How does a small protein grip a surface where charged and oily side chains lie close together? Burying a charge is costly unless a partner meets it, while nonpolar groups need neighbors of the right shape. That is the problem posed by our target, a phage integrase family protein from Lachnospiraceae, or possibly one domain of it. Nothing here is measured at the bench; all structures and effects on binding are computed.

Target sequence: MEDEIPLVINYLRENPSLFNYGILFTFQTGLRVGELSALKPSDKHGRIIKVRRIEDKYRNENGKWVITIKEHSKTDAGNRDLILPSSACDTFEEIMKLRQDGEFLFEQNGKRIRGNAFNKHLSRICEKLDIPHRTMHKIRKTYGTTLIDNHVDERFITEQMGHADISTTKKLYYFSNKTRKAKEEQIEQAVYF

Starting minibinder, 91 residues: MKEYSRAELELFFKEFADRYAQRLIDEYGLSQSDKKRLMSYVLLYQDDLIDQLARYVERLGPDEGINAFVDDIWGSDEIDKDDILRRIRNN

Computed backbone of the complex, before any changes:
């Protein structure tokens, strides 16, 4: 993956589309693919994107697969304000120029683009570039390893990734503007893509 | 048999990551000063592994379940040890 990251990033930037910018945004944010698929235009607030919902796939009582949007509960670690690098803000602006009017940020033919569609699209990119198959989940891991490699604080990484922490009240410690600026600087310095 | 909340399972996963990271230190002669970063790399696997961990702790209890899970994951390719080791040695 690391030797191939510049190749994939260059391809995504050189070939503007909702799918490609969605994948690029995942590199820049570490979102779960279900969270990406469930984004709304109104979720972005300056250098923050509010992660409030996720695409959920489950088997119903009849054994049939159902896909729906599940709201993150207030106590869910997935319910978070994700701090963006400036590059993610730029990507979001490009998405806003390309998107159709609709409830969700990523729509095609009047329908929300599902998480699996992002994975299928990424698979085709890997095939075109003649590189090993990768998933959106592996891109999210690349975001995580990039933060760790660049010595971002462990608890901050946990918050960005939407993982539970033993102290659920530590979110209050990161709401200050001074703390916000330090977080913005760490993300900006760590995320080179 | 006891069922655990998602929040409890995530705490158990953090304990799994601690023990797994310690085993990386012990087996590969790494420094204890790398422990937190090793744990951070292992924690990136939470979404992949937490449902499996749940079955171990529900069957065996937290301590024995976590230890058994460390052993099983250590012997598998679920966690990319070589990638983690490379990152620690390069940083």
């Amino acid at each position: 993956m690391e030797d191939e990251i510049p190749l994939v990033i260059n391809y995504l930037r050189e070939n503007p589309s909702l799918f490609n910018y969605g994948i690029l945004f995942t590199f820049q944010t570490g979102l779960r693919v279900g969270e990406l698929s469930a984004l709304k235009p109104s979720d972005k607030h300056g250098r923050i994107i509010k992660v409030r919902r996720i695409e959920d796939k489950y088997r119903n009582e009849n054994g049939k697969w159902v896909i729906t949007i599940k709201e993150h509960s207030k106590t869910d670690a997935g319910n978070r304000d994700l701090i963006l690098p400036s590059s993610a803000c730029d990507t979001f602006e490009e998405i806003m120029k390309l998107r159709q009017d609709g409830e969700f940020l990523f729509e095609q033919n009047g329908k929300r683009i599902r998480g699996n569609a992002f994975n299928k699209h990424l698979s085709r990119i890997c095939e075109k570039l003649d590189i090993p198959h990768r998933t959106m989940h592996k891109i999210r891991k690349t975001y995580g390893t990039t933060l760790i490699d660049n010595h971002v604080d462990e608890r901050f990484i946990t918050e960005q990734m939407g993982h539970a922490d033993i102290s659920t009240t530590k979110k209050l410690y990161y709401f200050s503007n001074k703390t916000r600026k330090a977080k913005e600087e760490q993300i900006e310095q760590a995320v080179y893509f | 048999m006891k069922e655990y909340s998602r929040a409890e399972l995530e705490l158990f996963f953090k304990e799994f990551a601690d023990r797994y990271a310690q085993r990386l230190i012990d087996e590969y002669g790494l420094s204890q000063s790398d422990k937190k970063r090793l744990m951070s790399y292992v924690l990136l696997y939470q979404d992949d592994l937490i449902d499996q961990l749940a079955r171990y702790v529900e069957r065996l209890g937290p301590d024995e379940g976590i230890n058994a899970f460390v052993d099983d994951i250590w012997g598998s390719d679920e966690i990319d040890k070589d990638d983690i080791l490379r990152r620690i040695r390069n940083n």

The binder's second helix supplies most of the starting interface. Its Tyr41 and Leu44 lie against target Thr145 and Ile148, and its acidic side chains face a basic patch. Each candidate is built from the best design so far, the baseline, and compared with it.

Binder Arg37 rests against target His151, and binder Ser40 against target Ile148. Is a candidate with R37Y and S40E predicted to outperform the baseline? No, it falls far short, with no reliable bound arrangement. Glutamate may sit poorly beside an oily isoleucine, but the two swaps cannot be separated here.

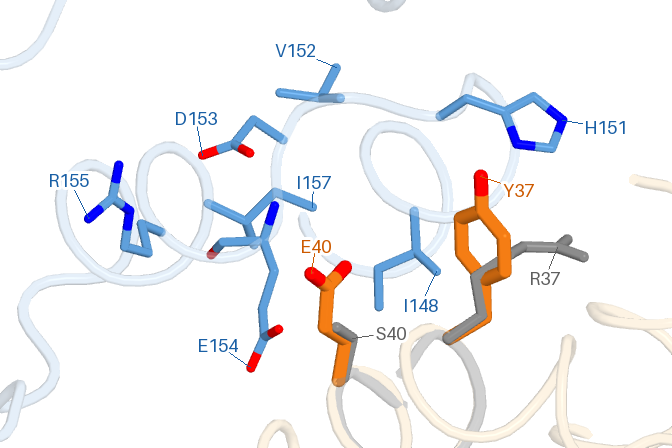
R37Y and S40E on the earlier pose near target Ile148 and His151, with old side chains gray, new ones orange and target residues blue. In every panel, a dashed line is a polar contact in that particular model; only those that persist from model to model count as bonds in the text.

Binder Leu43 only grazes target Glu154 and His163. Is L43V worth making? Not for binding, where little change is expected, so leucine stays. Valine settles against target His163, which suggests that a slightly smaller aliphatic group fits about equally well.

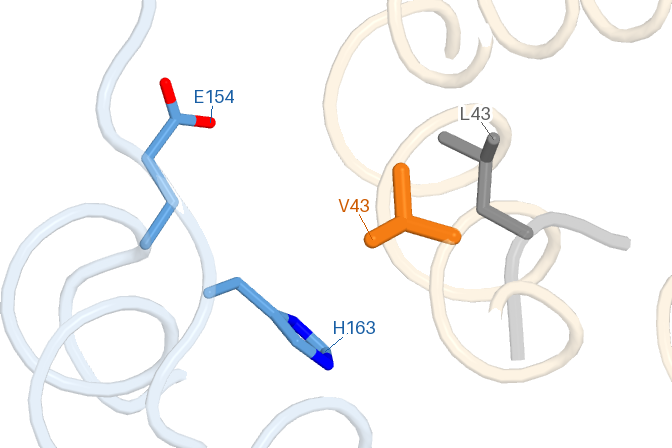
L43V beside target Glu154 and His163.

Binder Gln46 touches target His163, while binder Asp48 hydrogen-bonds to target His137 and forms a salt bridge with target Lys141. Which way does predicted affinity move with Q46R and D48N? Sharply downward, leaving the binder's placement uncertain. Adding a positive charge while removing a negative one probably suits this basic patch badly.

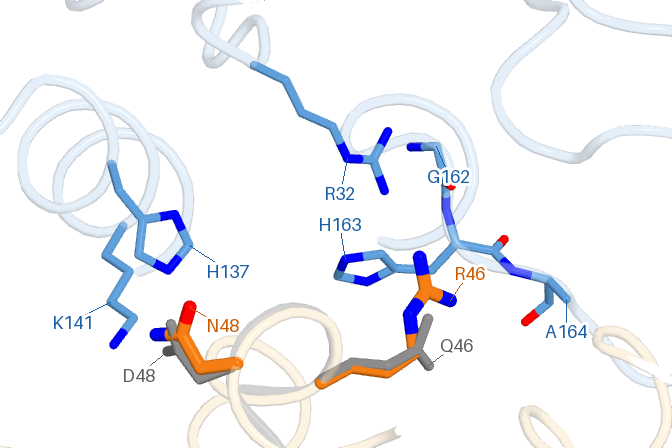
Q46R and D48N on the earlier pose near target His137, Lys141 and His163.

Binder Asp47 forms salt bridges with target Arg32 and Arg140. Is D47W likely to gain or lose affinity? A large loss is predicted, and no trustworthy complex emerges. The likely reason is that a bulky, neutral indole cannot replace a carboxylate between arginines.

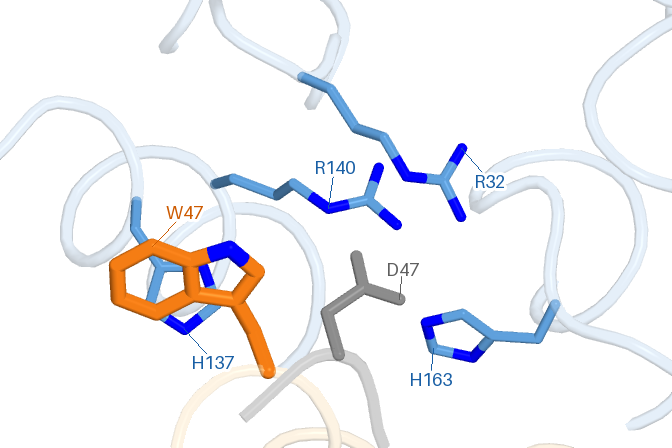
D47W with target Arg32 and Arg140.

Binder Leu11 contacts target Ile166, and binder Ser40 meets target Ile148. Do L11M and S40Y make a weaker binder in the model? Yes, much weaker, with no dependable docking. Tyrosine might crowd its neighbors, although methionine could share the blame.

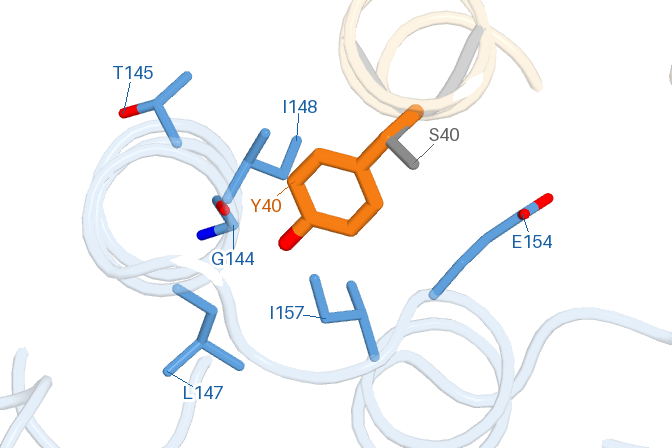
S40Y on the earlier pose near target Ile148, Glu154 and Ile157.

Binder Leu43 brushes target Glu154 and His163, and the binder's terminal Asn91 brushes target Asp149 and His151. Should we expect L43A with N91D to outperform the baseline? No, predicted binding is far poorer and the pose is unresolved. Alanine may remove too much bulk, or the new aspartate may repel target Asp149.

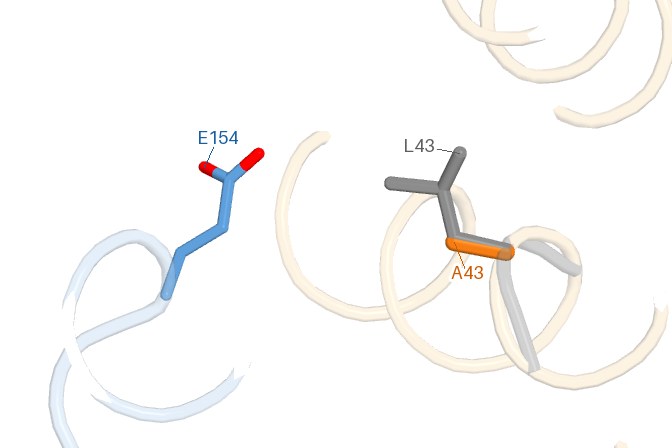
L43A on the earlier pose near target Glu154.

Return to binder Arg37, which leans on target His151. Is R37V alone worthwhile? Probably not: binding is predicted to fall steeply, and the model cannot place the binder with confidence. Valine lacks arginine's reach and charge and is less comfortable in a helix, though the modest original contact hardly explains so large a loss.

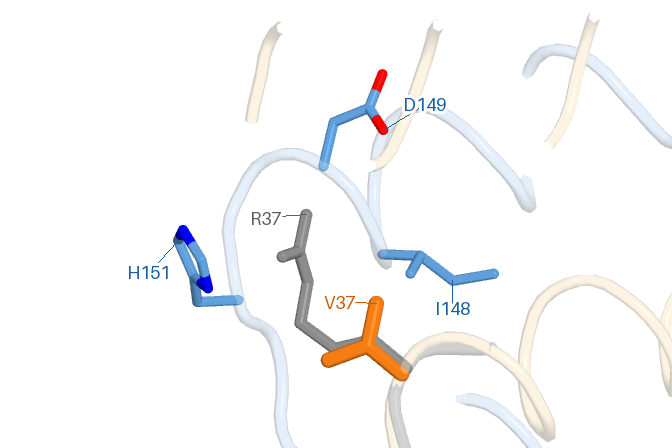
R37V on the earlier pose near target Ile148, Asp149 and His151.

On the first helix, binder Lys14 makes only glancing contact with target Glu154 and Asp165. In which direction does computed affinity move with K14V? Upward, by a lot, and this candidate becomes the baseline. Valine nestles against Ala164 and Ile166 in a target loop, where a compact nonpolar group probably fits better than a long, charged one. Binder Glu10 and Gln46 lose contacts, but binder Glu8 gains a hydrogen bond to target Tyr174, and binder Leu11 reaches target Lys170.

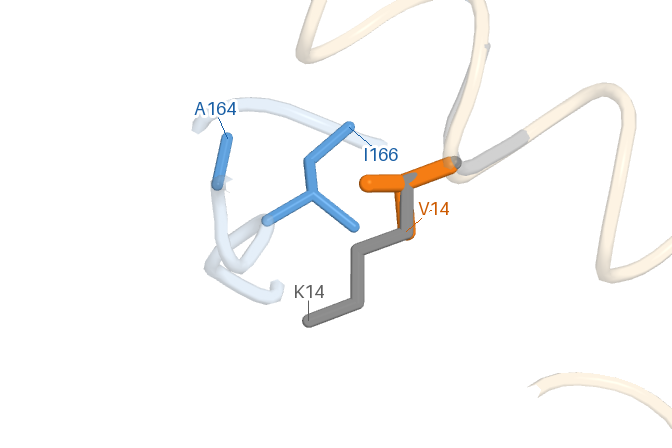
K14V near target Ala164 and Ile166, with the old binder laid onto the new pose.

In this baseline, binder Phe12 lies against target Tyr174 and Phe175. Would you expect F12L to gain or lose affinity? The model predicts a loss. Leucine keeps no lasting hold on the target, and binder Glu8 and Leu11 also shed contacts. The broad phenyl ring seems better matched to this aromatic pair.

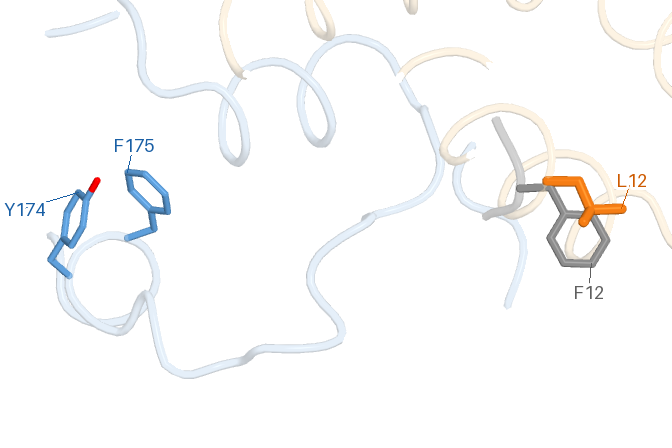
F12L beside target Tyr174 and Phe175.

Binder Leu43 now just skims target His163. Does L43Y weaken predicted binding? Yes, greatly. Tyrosine scarcely engages target Thr158 and His163. Its ring may be too large for a position that tolerates valine, but these light contacts do not explain the drop.

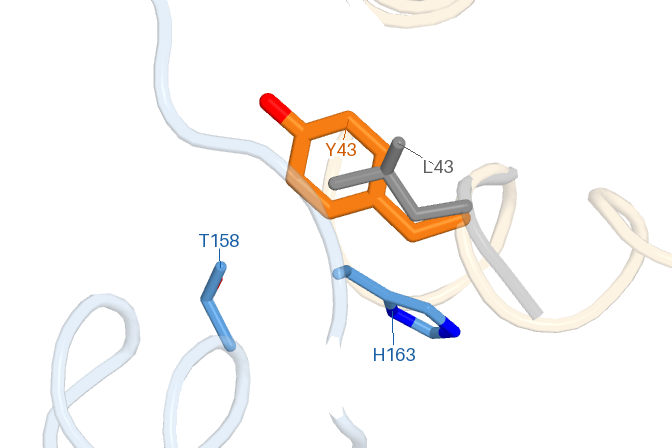
L43Y near target Thr158 and His163.

Binder Leu11 sits against target Ile166 and Lys170. Does the L11K candidate outperform the baseline in computed binding? No, it underperforms. Lysine finds no stable partner, and binder Glu8 and Phe12 let go of target Tyr174. Trading nonpolar packing for a positive charge near a target lysine plausibly unsettles this stretch of helix.

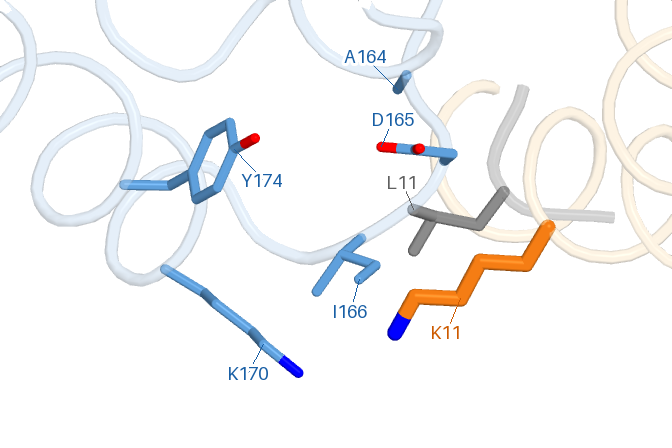
L11K with target Ile166, Lys170 and Tyr174.

Binder Glu15 forms a salt bridge with target Lys171 and touches target Phe175. Is E15R worth a try? Probably not, since binding is predicted to fall. Arginine holds neither partner, and binder Glu8 and Leu11 lose contacts too. Reversing the charge presumably turns attraction into repulsion.

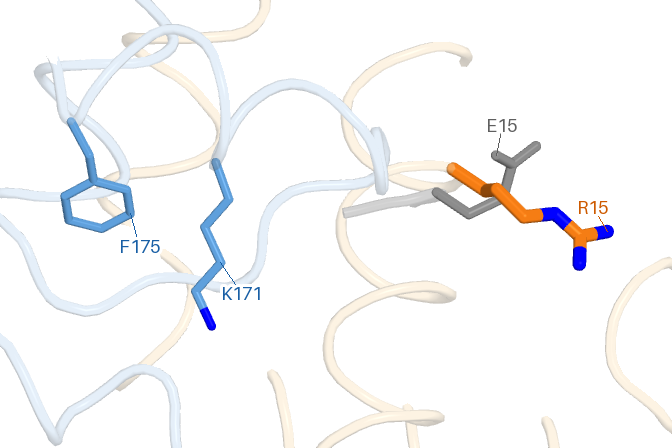
E15R beside target Lys171 and Phe175.

Consider binder Phe12 again, against target Tyr174 and Phe175. Where does predicted affinity go when F12Y adds a hydroxyl? A long way down. Tyrosine makes no persistent target contact, and binder Glu8 loses its hydrogen bond. An aromatic ring alone is apparently insufficient; the hydroxyl may lack room or be costly to bury.

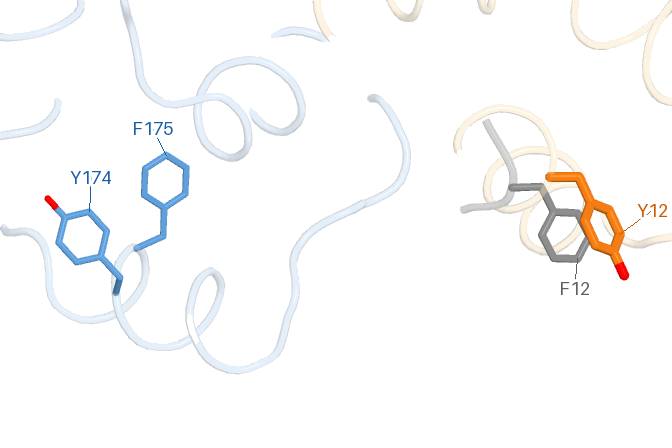
F12Y beside target Tyr174 and Phe175.

Binder Arg37 now lies along target Ile148 and His151, while binder Asp47 still pairs with target Arg32 and Arg140. Are R37T and D47H together likely to raise or lower affinity? They are predicted to lower it severely, leaving no credible pose. Either could be responsible, since both positions have already proved sensitive to single swaps.

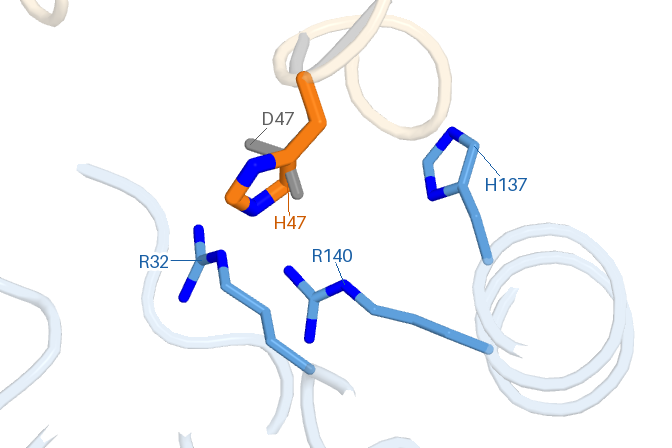
D47H on the earlier pose near target Arg32, His137 and Arg140.

Binder Glu15 meets target Lys171 and Phe175, and binder Arg37 meets target Ile148 and His151. Do E15M and R37Y leave modelled binding weaker? Yes, far weaker. Tyrosine hydrogen-bonds to target His151, but methionine has no regular partner and the binder shifts position. One new hydrogen bond seemingly cannot repay what the pair disrupts, including the salt bridge.

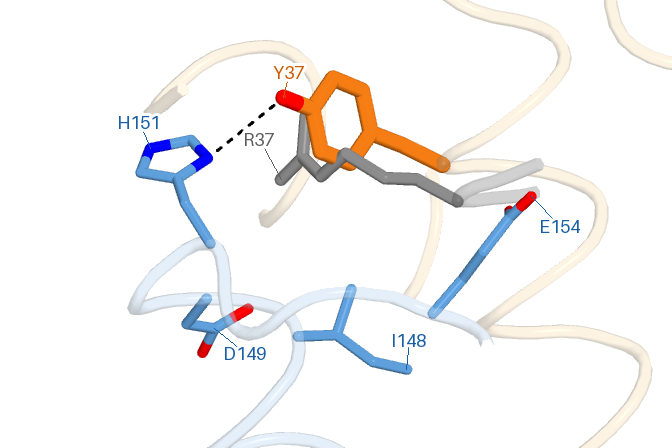
R37Y with target Ile148, Asp149 and His151.

Binder Ser40 touches target Ile148, whereas Gly75, in the binder's third helix, has no consistent target contact. Is S40L with G75A expected to outperform the baseline? Yes, predicted binding improves, and both swaps carry forward. Leucine reaches target Ile148, Glu154, Ile157 and Ile166, although binder Leu11 gives up that last residue. Filling this largely oily hollow is a plausible cause. Alanine stays off the target but may steady its helix, so neither swap earns sole credit.

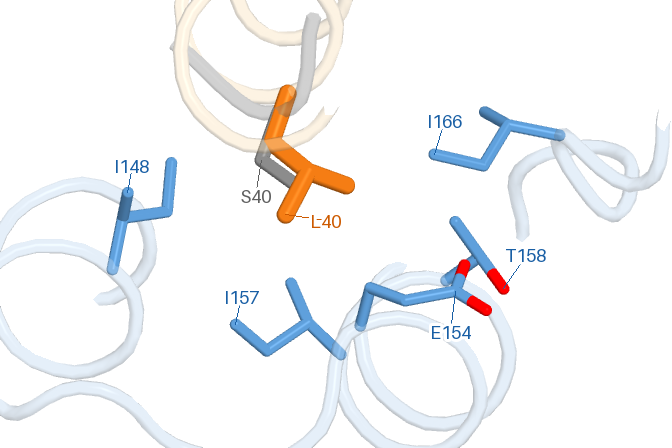
S40L among target Ile148, Glu154, Ile157 and Ile166.

Binder Glu8 hydrogen-bonds to target Tyr174, and binder Arg19 hardly reaches target Phe175. Are E8F and R19S worth adopting? Not for binding, which is predicted to stay about level, so the baseline stands. Neither new residue holds the target, and some contacts with target Lys171 and Phe175 disappear. A new hydrogen bond from binder Arg37 to the backbone of target Ile148 may compensate.

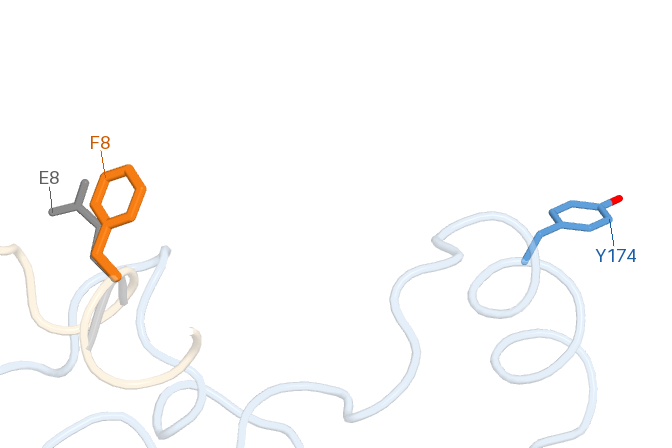
E8F near target Tyr174.

The best design overall carries K14V, S40L and G75A. It is predicted to bind far better than the start, with a confidently modelled interface.

Final sequence: MKEYSRAELELFFVEFADRYAQRLIDEYGLSQSDKKRLMLYVLLYQDDLIDQLARYVERLGPDEGINAFVDDIWASDEIDKDDILRRIRNN

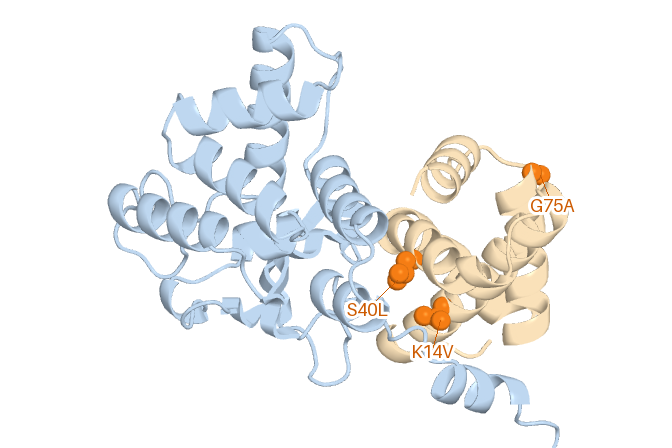
The final complex, with the target pale blue, the binder pale orange, and the K14V, S40L and G75A side chains as orange spheres.

So what does this target want? The predictions favor acidic side chains at binder positions 47 and 48, facing target Arg32, Arg140 and Lys141, with the cleaner evidence for Asp47. They favor nonpolar packing nearby: binder Val14 against the target loop, and probably binder Leu40 among the target isoleucines, alongside the binder's untested Tyr41 and Leu44. On the binder's first helix, they favor an oily Leu11, an unadorned Phe12 ring against target Tyr174 and Phe175, and an acidic Glu15 near target Lys171. Binder position 37 does best with arginine among the residues tried, and position 43 with leucine or valine.

The same predictions argue against positive charges at binder positions 11 and 15, tyrosine at 12 or 43, and removing the acids that face the target's basic patch.